# Side-chain substitutions in a minibinder against acyl-homoserine-lactone synthase

The starting design is a 90-residue minibinder that lays an extended N-terminal segment and its third helix against acyl-homoserine-lactone synthase from Rhizobium.

Target sequence: MMKICIGDSRANAVIMEKIWRFRHQQFVERRGWQALRKSDRREIDQFDHDCAIHFSVLKNDAVIGYSRLLPTVQPHLLSSVYPQIMRGQKWPRSHDVFEWTRWAVASGDERIDGVRVSRVLMIGLMEFCRVAGITSLIGETHPKLINSLRANGWQTHILSEPSIFENELVVPLEVIPSSAPQT

Starting sequence: MKVEFTVENPEEYLKNAEELIEELEKEFPEGPRGKAVKRMRRLLEEVRESGKLSGELVLLFGVFRFAMAFAKAYPKEFKKLLDKLEEAFK

Here is the predicted structure of the unmutated complex.
Amino acid sequence: MMKICIGDSRANAVIMEKIWRFRHQQFVERRGWQALRKSDRREIDQFDHDCAIHFSVLKNDAVIGYSRLLPTVQPHLLSSVYPQIMRGQKWPRSHDVFEWTRWAVASGDERIDGVRVSRVLMIGLMEFCRVAGITSLIGETHPKLINSLRANGWQTHILSEPSIFENELVVPLEVIPSSAPQT
Amino acid sequence: MKVEFTVENPEEYLKNAEELIEELEKEFPEGPRGKAVKRMRRLLEEVRESGKLSGELVLLFGVFRFAMAFAKAYPKEFKKLLDKLEEAFK
């Protein structure tokens, strides 16, 4: 049985402490995003509020896969950090559209019972979206990952042309979870 | 493939779920939203009687908590989302 742990910051749950340390390990220490570095080795940003939804996969009480959903009707990464990648264009903002952020899987993307952690996390995100009535996610990623998203069952729609942000090629997109038979 | 949703601290999760349900009972005593809140109350009572928090109940409470997290800022959109959640739990 594949497990996904849901966390929220309202209760300052034990899982949130593990998540913040995992995010620092992945985005600062592994990826080199020095602007996120904190002396306490916790990666927490202004979007870790009551309406953020945190998903993690654990092995031996440690987080090995993670992602966060943010409501688009509140400040989020695209609206507050890099709106310029939309080149003045509007994007989907509605109660049923969320921003898919902070995706990370521990090095090696190991298999649990024959299934990669990354796939477990994507299946869980799709199921959560289906039950919650979330019709689409927006995100900002490297264009080379679009084919991988499609292979995992996401329909993709590019929202603006790719551009360079902090020396990385990035494209804003909307992804729609598959309406596969299990819906 | 099946995925089970879990929480790290079940006691804290249930305490927070009860606080949310109490707020909703005051806000929605009647109508379709009141029926959804009564369903959540009954599920909470089932967890307490059994002493167990199943993966299905974690998902149901998680979806409900999410919907409430923006309800005060967007009450009209909250109503639409709550209607969808009622449909999803039938």
């Amino acid at each position: 049985m594949m497990k996904i742990c849901i966390g929220d910051s309202r209760a300052n749950a034990v899982i949130m402490e593990k998540i913040w340390r995992f995010r620092h390990q992945q985005f600062v220490e592994r990826r080199g995003w020095q602007a996120l570095r904190k002396s306490d080795r916790r990666e927490i940003d202004q979007f870790d509020h009551d309406c953020a939804i945190h998903f993690s996969v654990l092995k031996n009480d440690a987080v090995i896969g993670y992602s966060r959903l943010l409501p688009t009707v509140q400040p989020h990464l695209l609206s507050s950090v890099y709106p310029q990648i939309m080149r003045g264009q509007k994007w989907p903002r509605s109660h049923d559209v969320f921003e898919w952020t902070r995706w990370a899987v521990a090095s090696g993307d190991e298999r649990i019972d024959g299934v990669r952690v990354s796939r477990v996390l994507m299946i869980g995100l799709m199921e959560f979206c289906r039950v919650a009535g979330i019709t689409s996610l927006i995100g900002e990623t490297h264009p080379k990952l679009i084919n991988s998203l499609r292979a995992n069952g996401w329909q993709t729609h590019i929202l603006s042309e790719p551009s360079i942000f902090e020396n990385e090629l990035v494209v804003p997109l909307e992804v729609i979870p598959s309406s596969a038979p299990q819906t | 493939m099946k995925v089970e949703f879990t929480v790290e601290n079940p006691e804290e999760y249930l305490k927070n779920a009860e606080e949310l349900i109490e707020e909703l009972e005051k806000e929605f005593p009647e109508g379709p939203r009141g029926k959804a809140v009564k369903r959540m109350r009954r599920l909470l009572e089932e967890v307490r009687e059994s002493g167990k928090l199943s993966g299905e109940l974690v998902l149901l409470f998680g979806v409900f908590r999410f919907a409430m997290a923006f309800a005060k800022a967007y009450p009209k959109e909250f109503k639409k989302l709550l209607d969808k959640l009622e449909e999803a739990f039938k």

Binder Glu4 and Thr6 form backbone hydrogen bonds with target Met2, Ile4 and Ile6, while binder Val3 and Phe5 face a largely hydrophobic surface. From helix 3, Leu59 and Val63 meet target Phe128, and Arg65 forms a salt bridge with target Asp8. All structures and outcomes here come from computation rather than measurement.

Each variant is made from, and compared with, the best design so far, called the baseline.

## 1. F5Q

F5Q scores far below the starting design. Binder Phe5 lies between a target strand carrying Ile4 and Ile6 and a target helix carrying Gly124, Glu127 and Phe128. With glutamine, no reliable binding arrangement is predicted. A polar amide probably cannot replace the broad nonpolar surface of the ring.

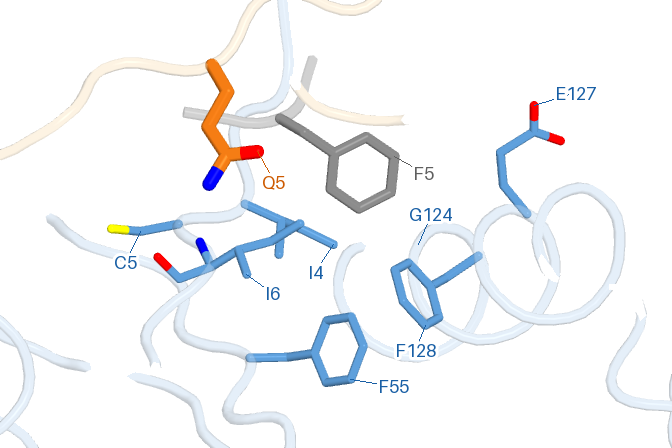
F5Q is laid onto the baseline pose, with the old side chain gray, the new one orange, and target residues including Ile4, Ile6 and Phe128 blue. Throughout, dashed lines are the polar contacts of just the one model drawn; the discussion ignores those that don't recur across predictions.

## 2. V3R+T6Y+F66I

V3R+T6Y+F66I scores about level with the baseline and is not kept. Binder Arg3 still touches target Ile123 and Gly124, perhaps through its hydrocarbon stem, but loses Ile4. Binder Tyr6 retains the backbone hydrogen bonds and adds packing against target Ile4 and Cys5, while binder Ile66 preserves contact with target Ile53 and Phe98. Each substitution may be tolerated, or gains and losses may cancel.

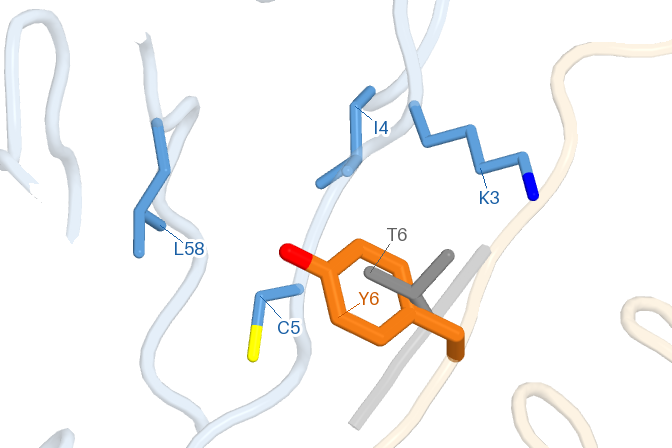
T6Y is shown beside target Lys3, Ile4, Cys5 and Leu58.

## 3. E4D+E77L+K84G

Together, E4D+E77L+K84G score far below the baseline. Beforehand, binder Glu4 rests against target Met1 and Lys3, binder Glu77 meets target His95, and binder Lys84 only grazes the surface. The variant cannot be placed with confidence. Aspartate shortens the reach of position 4 and glycine tends to destabilize helices, but no single substitution can be blamed.

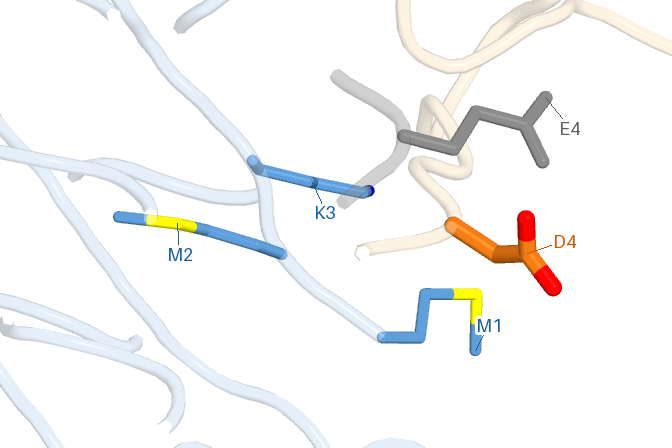
E4D appears with target Met1, Met2 and Lys3.

## 4. F5E

The single substitution F5E also scores far below the baseline. The ring that contacted target Ile4, Ile6, Phe55 and Phe128 is gone, and no dependable pose remains. Burying a carboxylate is costly, particularly near target Glu127. Since neutral glutamine also fares poorly, however, lost hydrophobic packing is the likelier common cause.

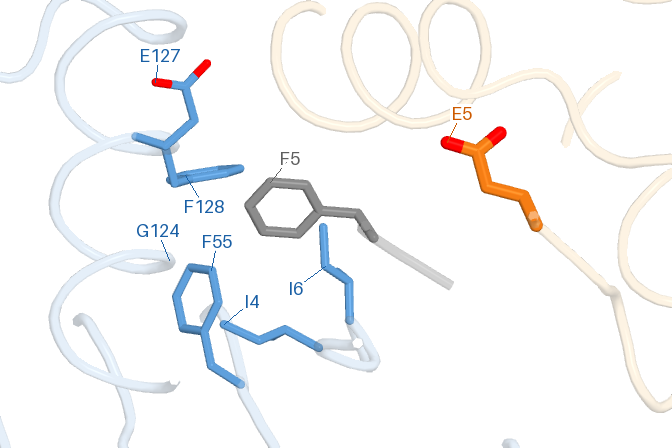
F5E is overlaid on the baseline pose among target Ile4, Ile6, Phe55, Glu127 and Phe128.

## 5. L20P+K84V

L20P+K84V scores above the starting design and becomes the baseline. Binder position 20, in helix 1, has no persistent target contact before or after. In helix 4, Val84 gives up the lysine's marginal contact with target His95 and Gly133. Elsewhere, binder Leu59 gains packing against target Glu127. These contacts do not readily explain the improvement, especially as proline usually disturbs a helix.

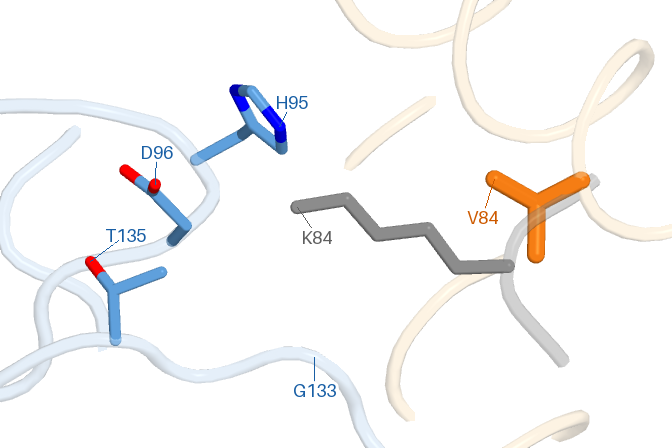
K84V is shown with target His95, Asp96, Gly133 and Thr135.

## 6. E77H

With E77H, the design scores far above the baseline, and the substitution is carried forward. Binder Glu77, in helix 4, packed against target His95; histidine keeps that contact and also reaches target Val73. A mostly neutral ring plausibly fits these two loop residues better than a carboxylate does. Because it is made alone, this substitution can be credited with the gain.

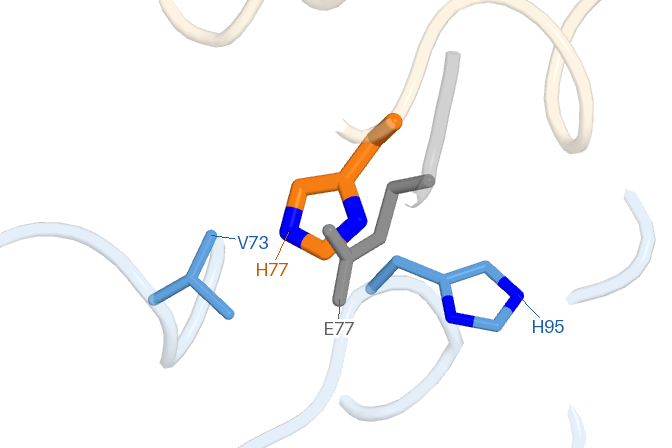
E77H appears beside target Val73 and His95.

## 7. V63K+K80D

V63K+K80D scores far below the new baseline. Binder Val63 sat against Phe128, Val131 and Ala132 on the target helix, and binder Lys80 against target His95. The binder now adopts a different pose, in which its Lys63 and Asp80 merely brush target Ile4 and Met1, respectively. A long, charged side chain probably suits valine's nonpolar site poorly, although the charge reversal at position 80 may contribute.

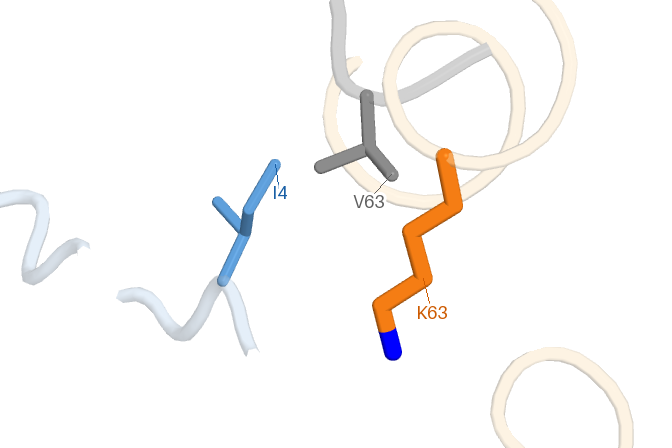
V63K is shown near target Ile4, with the old binder laid onto the new pose.

## 8. T6V

On its own, T6V scores below the baseline. Valine resembles threonine in shape but has a methyl in place of the hydroxyl. It keeps contact with target Lys3 and adds Cys5, yet loses the backbone hydrogen bond to target Ile6. Binder Glu8 also exchanges its hydrogen bond to the backbone of target Ile15 for a salt bridge with target Lys18. Looser pairing along the target strand may explain the decline.

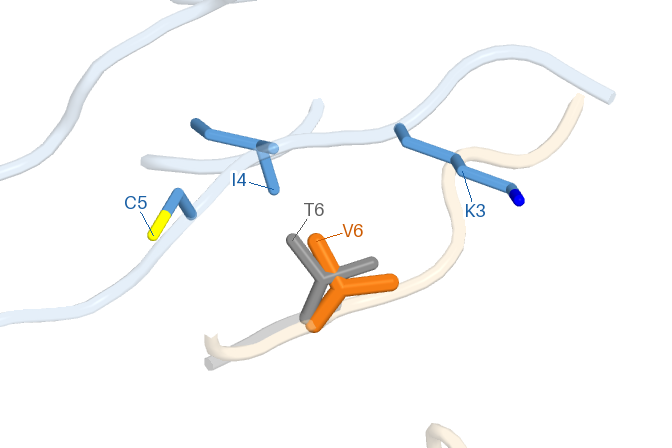
T6V is drawn alongside target Lys3, Ile4 and Cys5.

## 9. E4D+E8G

The pair E4D+E8G scores far below the baseline. Binder Glu8 packed against target Asn12, Val14 and Ile15 and hydrogen-bonded to the backbone of the latter two. Glycine, lacking a side chain, makes only glancing contacts. Binder Asp4 loses target Met1 and the backbone bond to Met2, and binder Phe5 and Phe70 lose some packing too. The two truncations may loosen the N-terminal segment at separate points.

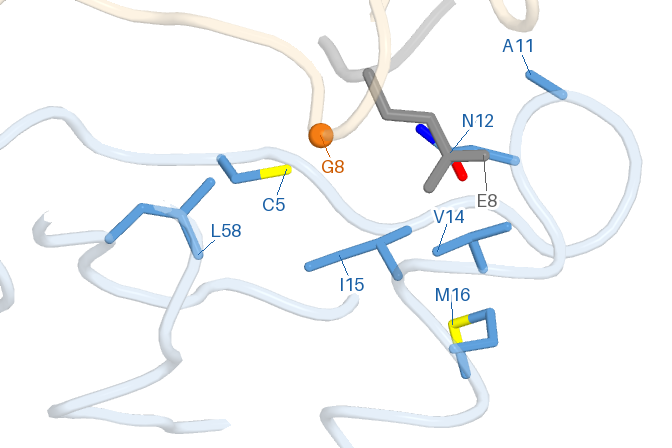
E8G is shown with target residues including Asn12, Val14 and Ile15.

## 10. F70N

F70N leaves the design scoring far below the baseline. Binder Phe70, in helix 3, rested against target Pro71, Val73, His95 and Phe98, whereas asparagine only skims target Cys51, Val73 and Gln74. The small polar amide apparently cannot cover this patch of rings and aliphatic groups. Binder Val3, Glu4 and Phe5 also shed contacts, suggesting that the disturbance spreads across the interface.

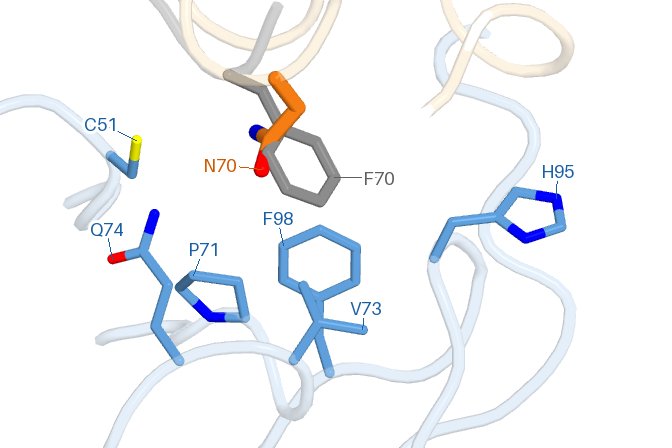
F70N appears among target Pro71, Val73, His95 and Phe98.

## 11. E4L+T6R

E4L+T6R scores far below the baseline. Binder Glu4 and Thr6 both contacted target Lys3 while pairing with the target backbone; the variant has no trustworthy pose. Removing a negative charge and adding a positive one beside that lysine could be unfavorable, though the two effects are not separated here.

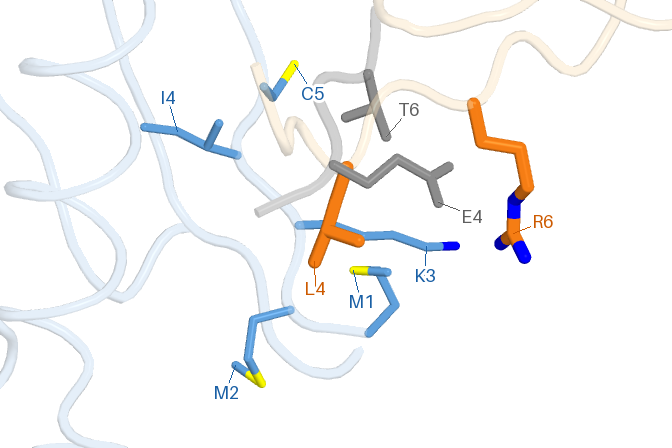
E4L+T6R is superimposed on the baseline pose beside target Met1 through Cys5.

## 12. T6V+P20L+F78K

The variant T6V+P20L+F78K scores above the baseline, and all three substitutions are carried forward. Binder Val6 again gains target Cys5 and loses the backbone bond to Ile6. Binder positions 20 and 78 make no lasting target contact before or after, while binder Glu4 and Phe5 lose contacts, so the interface does not explain the gain.

Since T6V alone was unfavorable, the benefit presumably involves its companions. Restoring Leu20 may steady helix 1, and Lys78 may suit its surroundings in helix 4, but neither is tested alone.

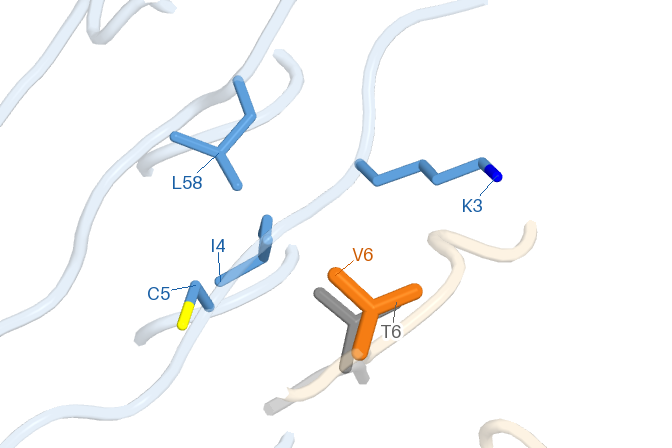
T6V is shown next to target Lys3, Ile4, Cys5 and Leu58.

## 13. F5L+E8D+K80E

Against this new baseline, F5L+E8D+K80E scores far lower. It alters three contact sites: binder Phe5 between the target strand and helix, binder Glu8 at target Val14 and Ile15, and binder Lys80 at target His95. No convincing pose emerges. Aspartate may be too short to reach the backbone of target Ile15, but the lost ring or reversed charge could matter as much.

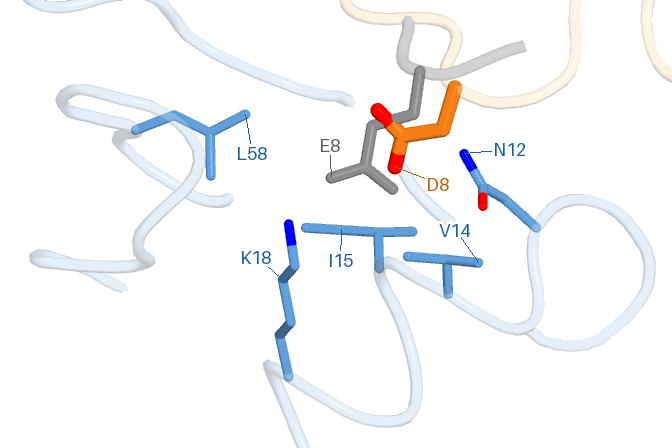
E8D is laid onto the baseline pose near target Asn12, Val14, Ile15 and Lys18.

## 14. F5L+Y74N+K80E

F5L+Y74N+K80E likewise scores far below the baseline. Binder Leu5 keeps target Ile4 but loses Ile6, Gly124 and Glu127. Binder Asn74 stays against target Gln74 and adds a hydrogen bond to it, and binder Glu80 still meets target His95. The contacts suggest that leucine, though hydrophobic, is too small to span the site, but its effect is not isolated.

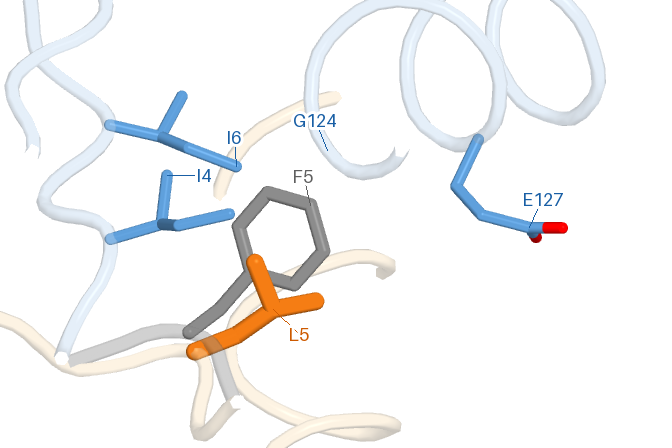
F5L appears with target Ile4, Ile6, Gly124 and Glu127.

## 15. V3N+R65M+F70Y

Combining V3N+R65M+F70Y gives a variant that scores far below the baseline. Its placement is uncertain, so only the old contacts offer clues. Asparagine brings polarity to where binder Val3 met target Ile4, Val120 and Ile123. Methionine cannot form the salt bridge to target Asp8, and tyrosine adds a hydroxyl near target Pro71, Val73 and Phe98. Any of these could be costly.

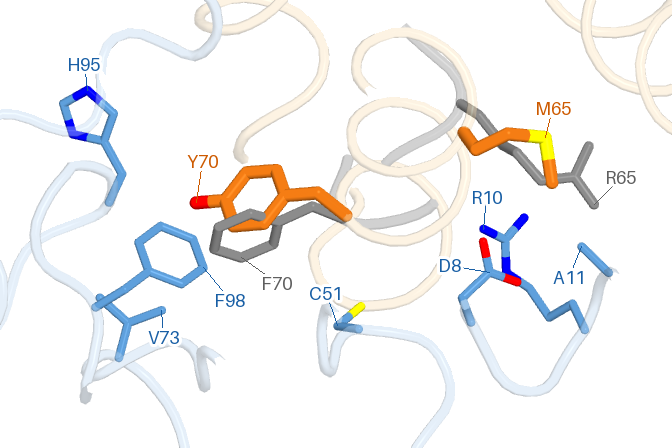
R65M+F70Y is overlaid on the baseline pose with target Asp8, Arg10, Val73 and Phe98.

## 16. G62F+H77K+V84M

G62F+H77K+V84M scores far below the baseline. Binder Gly62, in helix 3, scarcely reached target Phe128, whereas phenylalanine packs against it and target Ile6, Gly7 and Ile53. Meanwhile, binder Lys77 loses target Val73 and His95, and binder Met84 loses target Ala132. Binder Leu59 and Val63 also lose some packing. The new ring may wedge the surfaces apart, or the losses in helix 4 may outweigh its contribution.

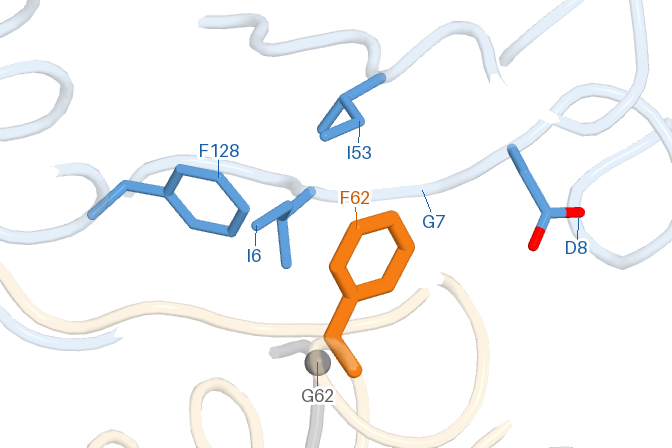
G62F is shown among target Ile6, Gly7, Ile53 and Phe128.

## The resulting design and what the target favors

The best design is variant 12, which differs from the start by T6V+E77H+F78K+K84V. It scores far above the starting design, and its interface is predicted with confidence.

Final sequence: MKVEFVVENPEEYLKNAEELIEELEKEFPEGPRGKAVKRMRRLLEEVRESGKLSGELVLLFGVFRFAMAFAKAYPKHKKKLLDVLEEAFK

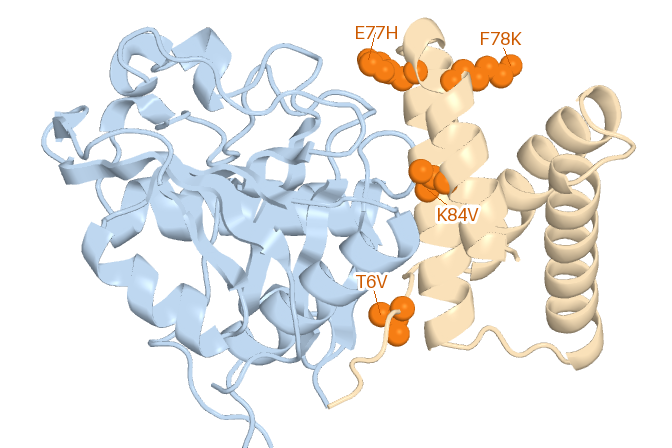
The whole final complex is shown with the target pale blue, the binder pale orange, and side chains that differ from the start as orange spheres.

The predictions favor rings at three binder positions, each supported by single substitutions. Phe5 spans the target's strand and helix, Phe70 covers target Pro71, Val73 and Phe98, and His77 meets target Val73 and His95. Polar replacements at positions 5 and 70 are strongly disfavored.

Evidence elsewhere is less direct because substitutions came in groups. The predictions favor keeping a compact nonpolar residue at binder position 63, glutamate at 4 beside target Lys3, glutamate at 8 within reach of the target Ile15 backbone, and lysine at 80 against target His95. They also favor an extended N-terminal segment paired with the backbone of target Ile4. Variants that shorten those glutamates, put a charge at 63 or make 80 acidic all fare poorly.

Finally, added contacts do not ensure better predicted binding, and both favorable combinations include positions that make no steady contact with the target. The predictions therefore favor preserving the main anchors while also attending to the helices that support them.